# Fitting an Antibody Fv to an HPt Domain

The target is an HPt domain-containing protein from a Planctomycetota bacterium. HPt domains typically relay phosphoryl groups in bacterial signalling. The binder is an antibody Fv, with a heavy chain (H:) and a light chain (L:).

Target sequence: MNQHPAFDHQRINSLTELFGNSDAVRDLYIEFLDSCPERLAVIKQGVIDRRADLIEFAAHAIHGTSANIGVLNIEETSAAIQSVAHQHQFALVGAYVSELEEQIDGLREHIDLRAVI

Starting binder sequence: VH: DVQLQESGPSLVKPSQTLSLTCSVTGDSITSNSWSWIRKFPGNRLEYMGYVDHLGNTYYNPSLKSRISITRDTSKNQYYLDLNSVTTEDTATYYCANEDLDYWGQGTLVTVSA VL: DIVLTQSPATLSVTPGNSVSLSCRASQSVSFVLHWYQQKSHESPRLLIKFADYLDSGIPSRFSGSGSGTDFTLSINSVETEDFGMYFCQQSAQLVGTFGGGTKLEIK

Predicted starting complex, target first:
Amino acid sequence: MNQHPAFDHQRINSLTELFGNSDAVRDLYIEFLDSCPERLAVIKQGVIDRRADLIEFAAHAIHGTSANIGVLNIEETSAAIQSVAHQHQFALVGAYVSELEEQIDGLREHIDLRAVI
Amino acid sequence: DVQLQESGPSLVKPSQTLSLTCSVTGDSITSNSWSWIRKFPGNRLEYMGYVDHLGNTYYNPSLKSRISITRDTSKNQYYLDLNSVTTEDTATYYCANEDLDYWGQGTLVTVSA
Amino acid sequence: DIVLTQSPATLSVTPGNSVSLSCRASQSVSFVLHWYQQKSHESPRLLIKFADYLDSGIPSRFSGSGSGTDFTLSINSVETEDFGMYFCQQSAQLVGTFGGGTKLEIK
């Protein structure tokens, strides 16, 4: 089942102050979520082809954005993917991809049910 | 091409340790991950565990108090030790690579008094 | 543990006909579901990796589909050499699990 998102509320509050409204922050989350399918597809293809460079590149993108918008569980899992891909532990990458998908689905569900984070 | 071959006893008594060797040719033992899988009578397959290219081991939880997978890089071999066997451990044992696309021919091990 | 339930347990087919074999997971395995064939007195043979990727050298009459919990192996126009056992295997866990198998036999 999907995982409940884990938020960095200090980060989210900082973003809300920077943009001056919570709608702008919610739009960043929507933009992040809309970018995830393509990046996941690259990670999955990297697992199939045993291409650590592709896995690291796409996982880095998810990690950087999730850290910037304050989604702690996705940030942690995408960092783990980068680490194990760097060590060519492709079986572990596959397991983490399954977890990452549950986390992304949980975040989408959270955002769909709410007007603000 | 990568080839794997199991070797070891075909008969082991209950309470003893089942020890098997997988000899690998066509690849270095340290450049891949290597697995042990067994097939019970009745066609049930069980993934027993594997050792990765870094030397880390991962064991089936149902076996982890009894199983040990090790390797010898100078001989290009890896090993299965299964302690305290019972008749329920009677199976055909296979070695295989991580992707399970190269398999040994299998060796039947019978556990009987 | 993730349980893989294969159905049917036995499937009788006349050569030339097409069949579909099912594998259902007790929880999501994402895309990391693989299919193997094992004929009598042979070692298992990888057919399909990552749900729908045909392994090198496998005839195109084999195909796979599905994601998450429901997966299908299809054999278009079964040949006499295709009879035997078929297993699914998940690698979404550190040590994956196998399904109970489907026996494909001549009708």
């Amino acid at each position: 089942m999907n995982q409940h998102p884990a938020f960095d509320h200090q980060r989210i509050n900082s973003l809300t102050e920077l943009f001056g409204n919570s709608d702008a922050v919610r739009d960043l989350y929507i933009e992040f979520l809309d970018s995830c399918p393509e990046r996941l597809a690259v990670i999955k293809q990297g697992v199939i082809d045993r291409r650590a460079d592709l896995i690291e590149f796409a996982a880095h993108a998810i990690h950087g954005t999730s850290a910037n918008i304050g989604v702690l569980n996705i940030e942690e899992t995408s960092a783990a993917i980068q680490s194990v891909a760097h060590q060519h532990q492709f079986a572990l990458v596959g397991a983490y991809v399954s977890e990452l998908e549950e986390q992304i689905d949980g975040l989408r569900e959270h955002i769909d049910l709410r007007a603000v984070i | 091409d990568v080839q794997l071959q199991e070797s070891g006893p075909s008969l082991v008594k209950p309470s003893q340790t089942l020890s098997l060797t997988c000899s690998v040719t066509g690849d270095s033992i340290t450049s891949n991950s290597w697995s042990w899988i067994r097939k019970f009578p009745g066609n049930r397959l069980e993934y027993m565990g594997y050792v990765d290219h870094l030397g880390n081991t991962y064991y089936n939880p149902s076996l982890k108090s009894r199983i040990s997978i090790t390797r010898d890089t100078s001989k290009n071999q890896y090993y299965l030790d299964l302690n305290s066997v019972t008749t329920e451990d009677t199976a055909t044992y296979y070695c295989a690579n991580e992707d399970l696309d190269y398999w040994g021919q299998g060796t039947l091990v019978t556990v009987s008094a | 543990d993730i349980v893989l339930t294969q159905s049917p347990a036995t499937l009788s087919v006349t050569p030339g006909n097409s069949v579909s074999l099912s594998c259902r997971a007790s929880q999501s395995v994402s895309f990391v579901l693989h299919w193997y064939q094992q004929k009598s007195h042979e070692s298992p043979r990888l057919l399909i990796k990552f749900a729908d990727y045909l392994d090198s050298g496998i005839p195109s009459r084999f195909s796979g589909s599905g994601s998450g919990t429901d997966f299908t192996l299809s054999i278009n126009s079964v040949e006499t050499e295709d009879f035997g056992m078929y297993f699914c295997q998940q690698s979404a866990q550190l040590v994956g699990t196998f399904g109970g198998g489907t026996k494909l036999e001549i009708k």

Residues are numbered sequentially along each chain, not by an antibody scheme. All structures and all binding outcomes here are computed by a model; nothing has been measured.

The site is mostly helical, with a few loop residues at its edge. The heavy chain covers one side. H:Asp52, H:His53 and H:Leu54 in CDR-H2 meet target Gln87, His88 and Gln89, while H:Glu98 and H:Asp99 in CDR-H3 form salt bridges with target Arg50. The light chain covers the other side. L:Phe31 and L:Phe50 rest on a greasy patch around target Val47, Ile48 and Val97, L:Tyr53 touches Ile48, L:Val32 sits against Gly94, L:Ser30 reaches Ser98 and Glu101, and L:Leu94 covers Leu92.

Each mutant below is compared with the template, meaning the best design so far.

## H:Ser33→Gly

What happens when H:Ser33, in CDR-H1, gives up its small hydroxyl side chain?

The substitution is computed to be neutral, and the template stays as it is. Neither serine nor glycine holds a steady contact with the target, which probably explains the small effect. The model does lose H:His53 packing on target Gln89 and the salt bridge from H:Glu98 to Arg50, yet the predicted outcome hardly moves.

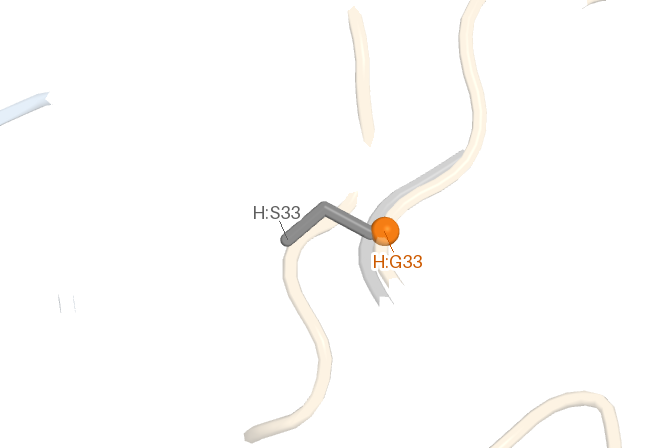
H:Ser33→Gly, with the old side chain in gray and the new one in orange; no target residue, which would be blue, is close enough to be drawn. Only one of the repeated predictions is pictured each time, with dashes for its possible hydrogen bonds; the text follows the consensus of the predictions, so the two can differ.

## L:Ser28→Lys

Can a long, positively charged side chain at L:28, in CDR-L1, find a partner on the target?

It can, and the mutant is computed to be favorable, so L:Lys28 joins the template. The original serine only grazes target Ser98 and Glu102. Lysine is modelled with a hydrogen bond to Asn2 and a salt bridge to Asp105. The likely reason is charge: a positive group suits a patch that carries acidic residues.

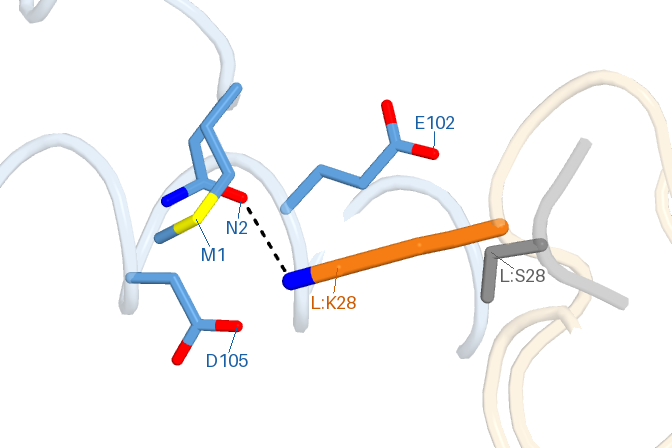
L:Ser28→Lys near target Met1, Asn2, Glu102 and Asp105.

## L:Val32→Asn

L:Val32, also in CDR-L1, rests against target Gly94. Does a polar side chain of similar size do better or worse there?

The substitution is computed to be favorable and is carried forward. L:Asn32 still packs on Gly94, and it adds hydrogen bonds to the Gly94 backbone and to Ser98. Valine's side chain cannot form hydrogen bonds, so the gain plausibly comes from polarity.

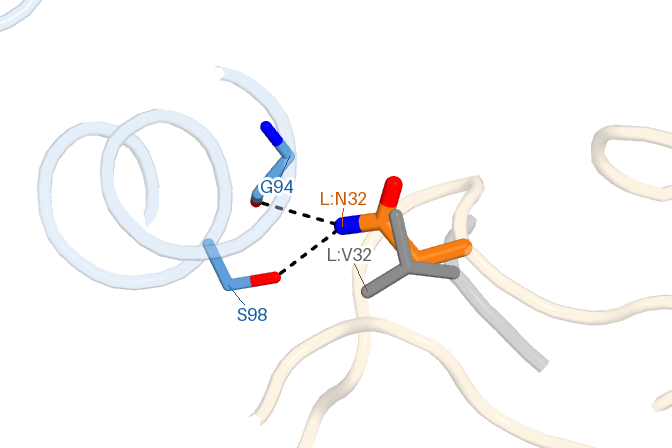
L:Val32→Asn beside target Gly94 and Ser98.

## L:Asn32→Ala

How much does the template depend on that asparagine? Alanine at L:32 removes the amide and leaves a stub.

The mutant is computed to be strongly unfavorable, so asparagine stays. The hydrogen bonds to Gly94 and Ser98 have no replacement, and the model no longer places this residue with confidence. Alanine is both smaller than asparagine and unable to hydrogen-bond through its side chain, and either loss could contribute.

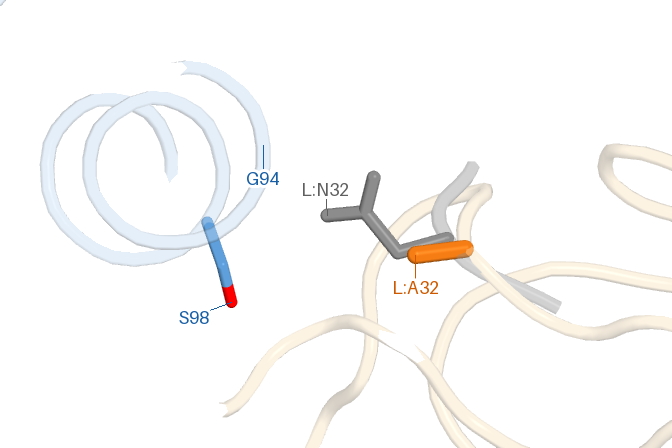
L:Asn32→Ala beside target Gly94 and Ser98.

## L:Tyr53→His

L:Tyr53, in CDR-L2, lies against target Ile48. What does a smaller aromatic ring do in its place?

This one is computed to be favorable, and L:His53 enters the template. The contact itself looks unchanged, since histidine also packs on Ile48. Elsewhere, H:Leu54 regains its packing on Gln87. These contacts do not clearly account for the improvement; they show only that the smaller ring is tolerated here.

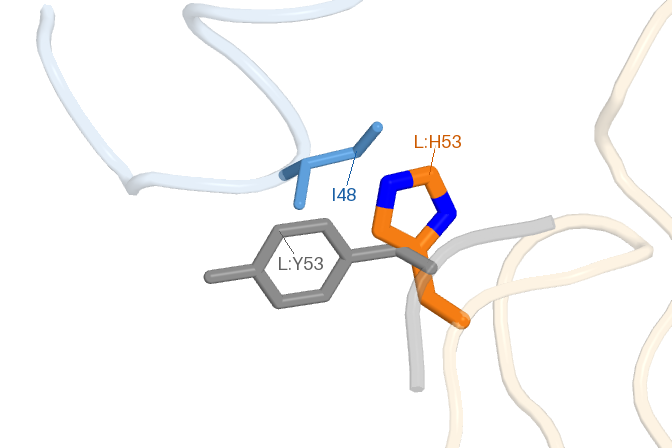
L:Tyr53→His against target Ile48.

## H:Asp52→Pro

H:Asp52, in CDR-H2, hydrogen-bonds to target Gln89. What if proline takes its place?

The mutant is computed to be strongly unfavorable and is dropped. Proline merely grazes Gln89, H:Leu54 loses its packing on the same residue, and H:Glu98 gives up its salt bridge with Arg50 while gaining a contact with Ala91. A nonpolar side chain cannot replace aspartate's hydrogen bond, which is probably part of the cost.

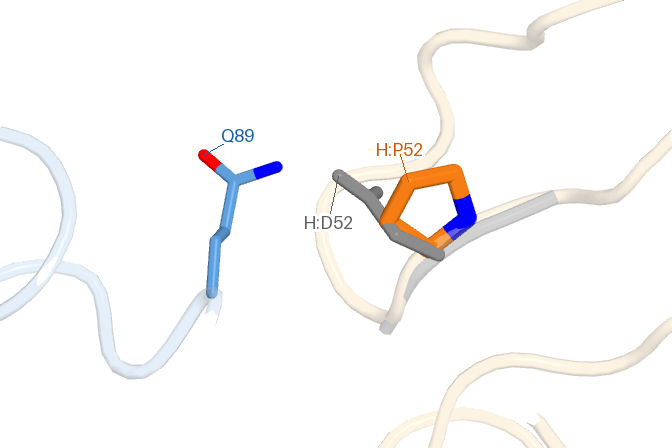
H:Asp52→Pro near target Gln89.

## H:Tyr58→Thr

H:Tyr58, at the far end of CDR-H2, hydrogen-bonds to target Gln89 and packs on Leu92 in the template. Can threonine, which keeps a hydroxyl but has no ring, stand in?

The substitution is computed to be unfavorable, and tyrosine remains. Threonine makes no steady contact with the target, and H:Leu54 also loses its packing on Gln87 and Gln89. Threonine is probably too small to fill tyrosine's role.

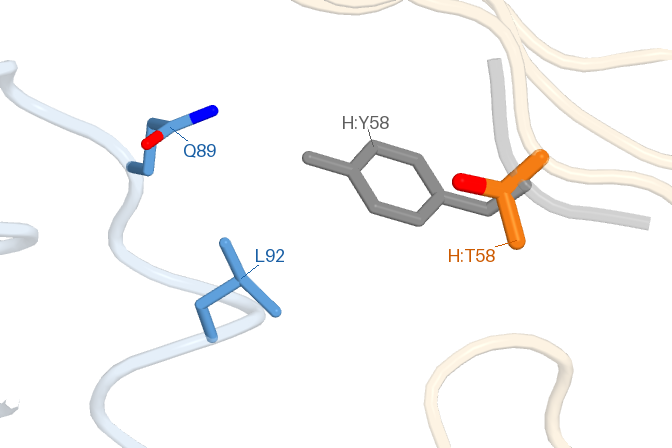
H:Tyr58→Thr near target Gln89 and Leu92.

## H:Leu54→Asn

Target Gln87 and Gln89 are polar, yet H:Leu54 packs on both. Would a polar partner suit them better?

No: the asparagine mutant is computed to be unfavorable, and the template keeps leucine. Asparagine only skims the two glutamines, and H:Tyr58 loses its packing on Leu92. Leucine's greasy bulk seems to cover the glutamine side chains in a way that asparagine does not.

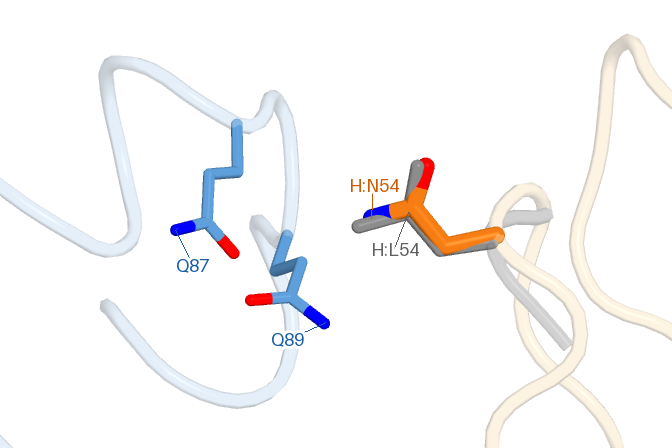
H:Leu54→Asn near target Gln87 and Gln89.

## H:Tyr58→Ser / L:Ala92→Trp

Here two changes arrive together: serine for H:Tyr58, and a large aromatic ring for L:Ala92, a CDR-L3 residue that lightly touches target Ala95 and Ser98. How does the pair fare?

The double mutant is computed to be strongly unfavorable, and neither change is kept. The model places neither new side chain with confidence. Serine cannot supply tyrosine's packing, and tryptophan may be too bulky for its spot, but the pair does not show how the cost divides.

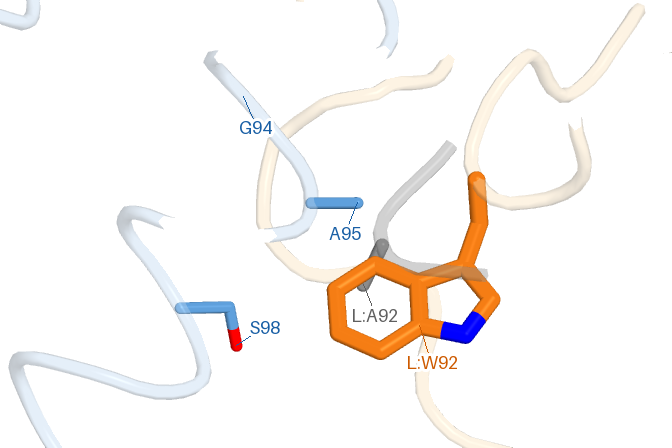
L:Ala92→Trp near target Gly94, Ala95 and Ser98.

## L:Ser91→Arg

L:Ser91, in CDR-L3, sits close to target Ala95 with only a light touch. Is there room for a long, charged arginine?

The mutant is computed to be strongly unfavorable, so serine stays. Arginine gains no more than a glancing contact with Ala91 and Ala95. Meanwhile H:Leu54 loses Gln87, H:Tyr58 loses Leu92, and H:Glu98 loses a hydrogen bond to the Ala91 backbone. A bulky charge beside small, nonpolar alanines is a plausible cause.

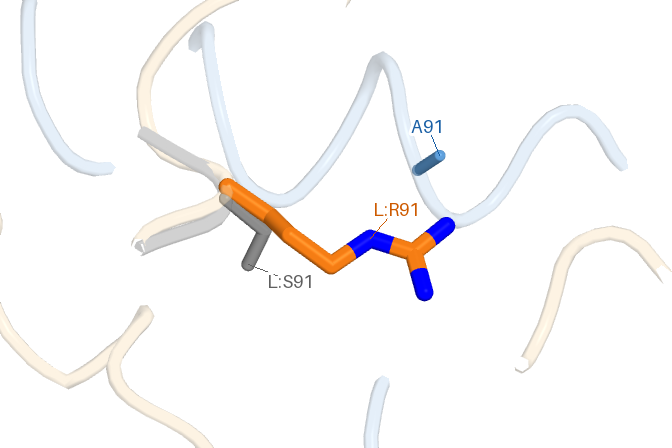
L:Ser91→Arg near target Ala91.

## L:Leu94→Arg

L:Leu94, in CDR-L3, packs on target Leu92. Can arginine's long chain cover the same residue?

It does cover it, but the mutant is computed to be unfavorable and the template is unchanged. Packing on Leu92 survives, while three heavy-chain contacts disappear: H:Leu54 with Gln89, H:Tyr58 with Leu92, and H:Glu98 with Arg50. A charged group probably suits this greasy spot less well than leucine does.

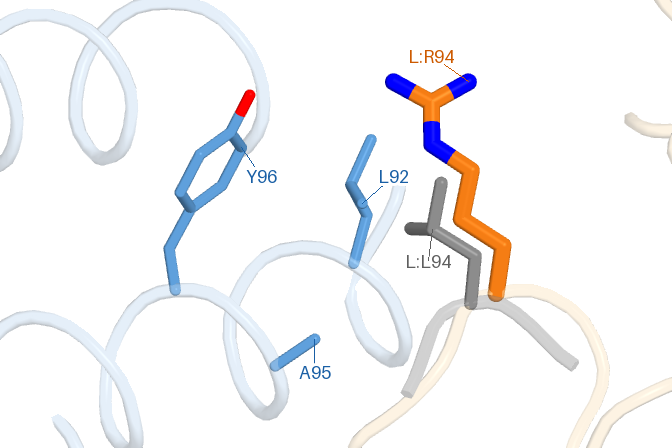
L:Leu94→Arg near target Leu92, Ala95 and Tyr96.

## H:His53→Tyr

H:His53 hydrogen-bonds to the backbone of target Gln87 and packs on His88 and Gln89. Does tyrosine, a larger ring that can also hydrogen-bond, do the same work?

Only in part, and the mutant is computed to be strongly unfavorable. Histidine stays. Tyrosine keeps the hydrogen bond and packs on Gln87, but the packing on His88 and Gln89 is gone, as are several neighboring heavy-chain contacts. The larger ring may simply fit this spot less well.

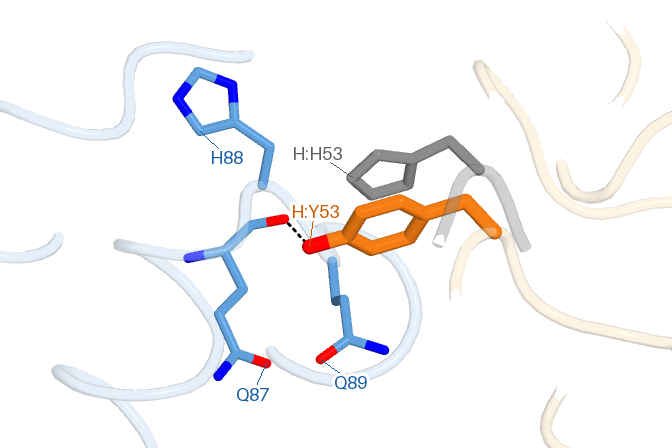
H:His53→Tyr near target Gln87, His88 and Gln89.

## H:Tyr58→Ile / L:Leu94→Tyr

Another pair: isoleucine replaces H:Tyr58 while tyrosine replaces L:Leu94. Does moving the aromatic ring from one chain to the other preserve the interface?

The double mutant is computed to be unfavorable, and both positions revert. H:Ile58 finds no steady contact, and L:Tyr94 shifts its packing from Leu92 to Ala91. H:Leu54 also lets go of both glutamines. The loss of H:Tyr58's contacts fits the result, though the pair cannot separate the two effects.

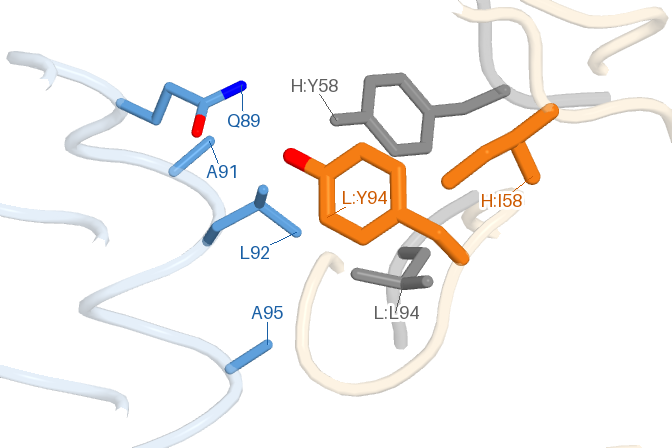
H:Tyr58→Ile and L:Leu94→Tyr near target Gln89, Ala91, Leu92 and Ala95.

## H:Ser33→Gly / L:Ser91→Thr

The glycine at H:33 returns, now paired with threonine at L:91, which adds a single methyl group to serine. What do they do together?

The pair is computed to be favorable, and both substitutions join the template. The contacts do not explain why. H:Gly33 touches nothing steadily, L:Thr91 still only brushes Ala95, and L:Leu94 gains packing on Ala91. Against that, H:Tyr58 loses Leu92, and H:Glu98 loses both Arg50 and the Ala91 backbone. Credit cannot be assigned to either change alone.

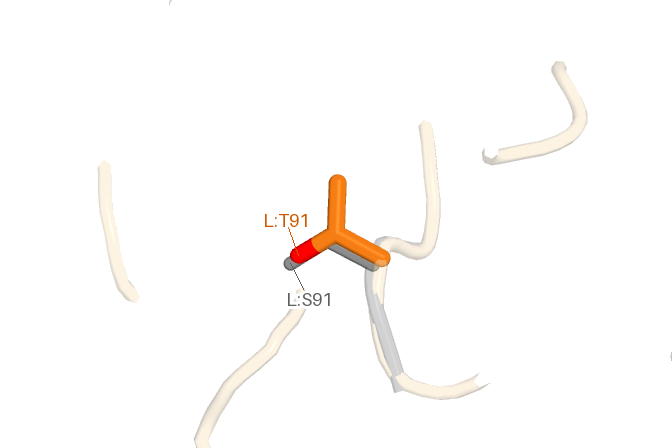
H:Ser33→Gly and L:Ser91→Thr, shown through the L:91 side chain; no target residue is close enough to be drawn.

## H:His53→Ser

What remains at H:53 if the ring is removed altogether and serine is put there?

Very little remains, and the mutant is computed to be strongly unfavorable. The template keeps histidine. Serine just grazes Gln89, and both the hydrogen bond to the Gln87 backbone and the packing on His88 disappear. Its side chain is probably too short to make histidine's contacts.

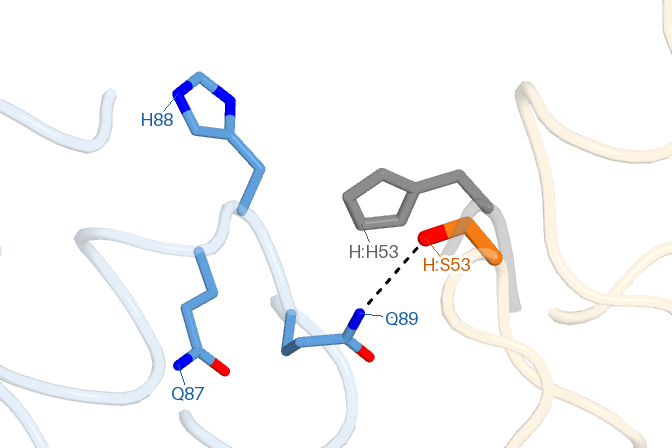
H:His53→Ser near target Gln87, His88 and Gln89.

## L:Phe31→Gln

L:Phe31, in CDR-L1, packs on target Lys44, Val47, Ile48 and Val97. Can a polar glutamine hold that ground?

The mutant is computed to be strongly unfavorable, and phenylalanine stays. The model does not place glutamine confidently, and no contact replaces the lost packing. A polar side chain is probably a poor match for a patch built largely from valine and isoleucine.

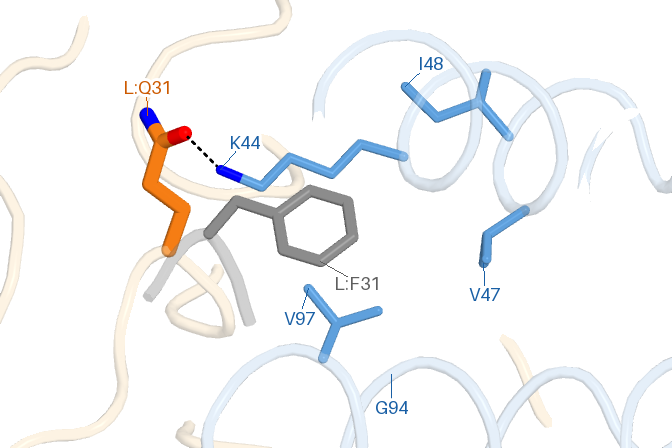
L:Phe31→Gln near target Lys44, Val47, Ile48, Gly94 and Val97.

## The final design

The best design carries H:Gly33, L:Lys28, L:Asn32, L:His53 and L:Thr91, and is computed to be strongly favorable relative to the start.

Final binder sequence: VH: DVQLQESGPSLVKPSQTLSLTCSVTGDSITSNGWSWIRKFPGNRLEYMGYVDHLGNTYYNPSLKSRISITRDTSKNQYYLDLNSVTTEDTATYYCANEDLDYWGQGTLVTVSA VL: DIVLTQSPATLSVTPGNSVSLSCRASQKVSFNLHWYQQKSHESPRLLIKFADHLDSGIPSRFSGSGSGTDFTLSINSVETEDFGMYFCQQTAQLVGTFGGGTKLEIK

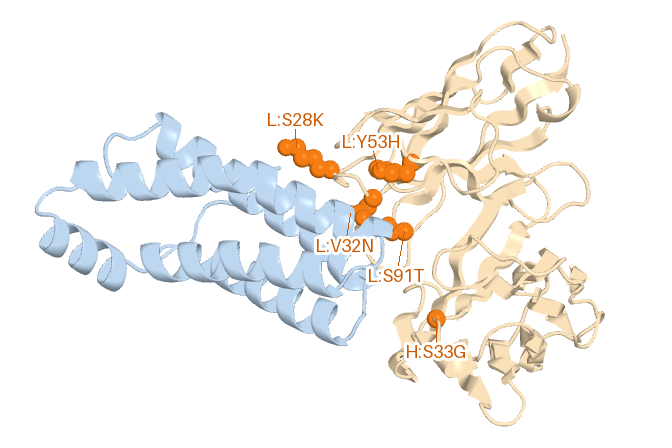
The whole final complex, with the target in pale blue, the binder in pale orange, and the side chains that differ from the start as orange spheres.

## What this target wants from a binder

On the greasy patch around target Val47, Ile48 and Val97, the predictions favor an aromatic side chain at L:31 and disfavor a polar one. L:Phe50 packs there too, though it is never varied. At L:53, next to Ile48, histidine is preferred to tyrosine, for reasons the contacts leave open.

Beside target Gly94, the predictions favor asparagine at L:32, which can both pack and hydrogen-bond; valine does less well, and alanine much worse than asparagine. At L:28, near the target's acidic residues, they favor lysine. Its hydrogen bond to Asn2 persists in the final model, but the salt bridge to Asp105 is not among the final contacts.

Along target Gln87, His88 and Gln89, the predictions favor keeping aspartate at H:52, histidine at H:53 and leucine at H:54. Proline, a larger or smaller stand-in for the histidine, and asparagine respectively all cost predicted binding. Tyrosine is favored at H:58, where threonine alone is unfavorable; serine and isoleucine also fail, but only in pairs. Its role is less certain, because its packing on Leu92 is absent from the final model.

Near target Ala91, Leu92 and Ala95, the predictions favor leucine at L:94 and a small residue at L:91, and they disfavor arginine at both. Threonine at L:91 and glycine at H:33 are supported together; glycine alone is neutral in the starting design. Acidic residues in CDR-H3 suit target Arg50, and H:Asp99 holds that salt bridge in the final model, but no substitution tests it.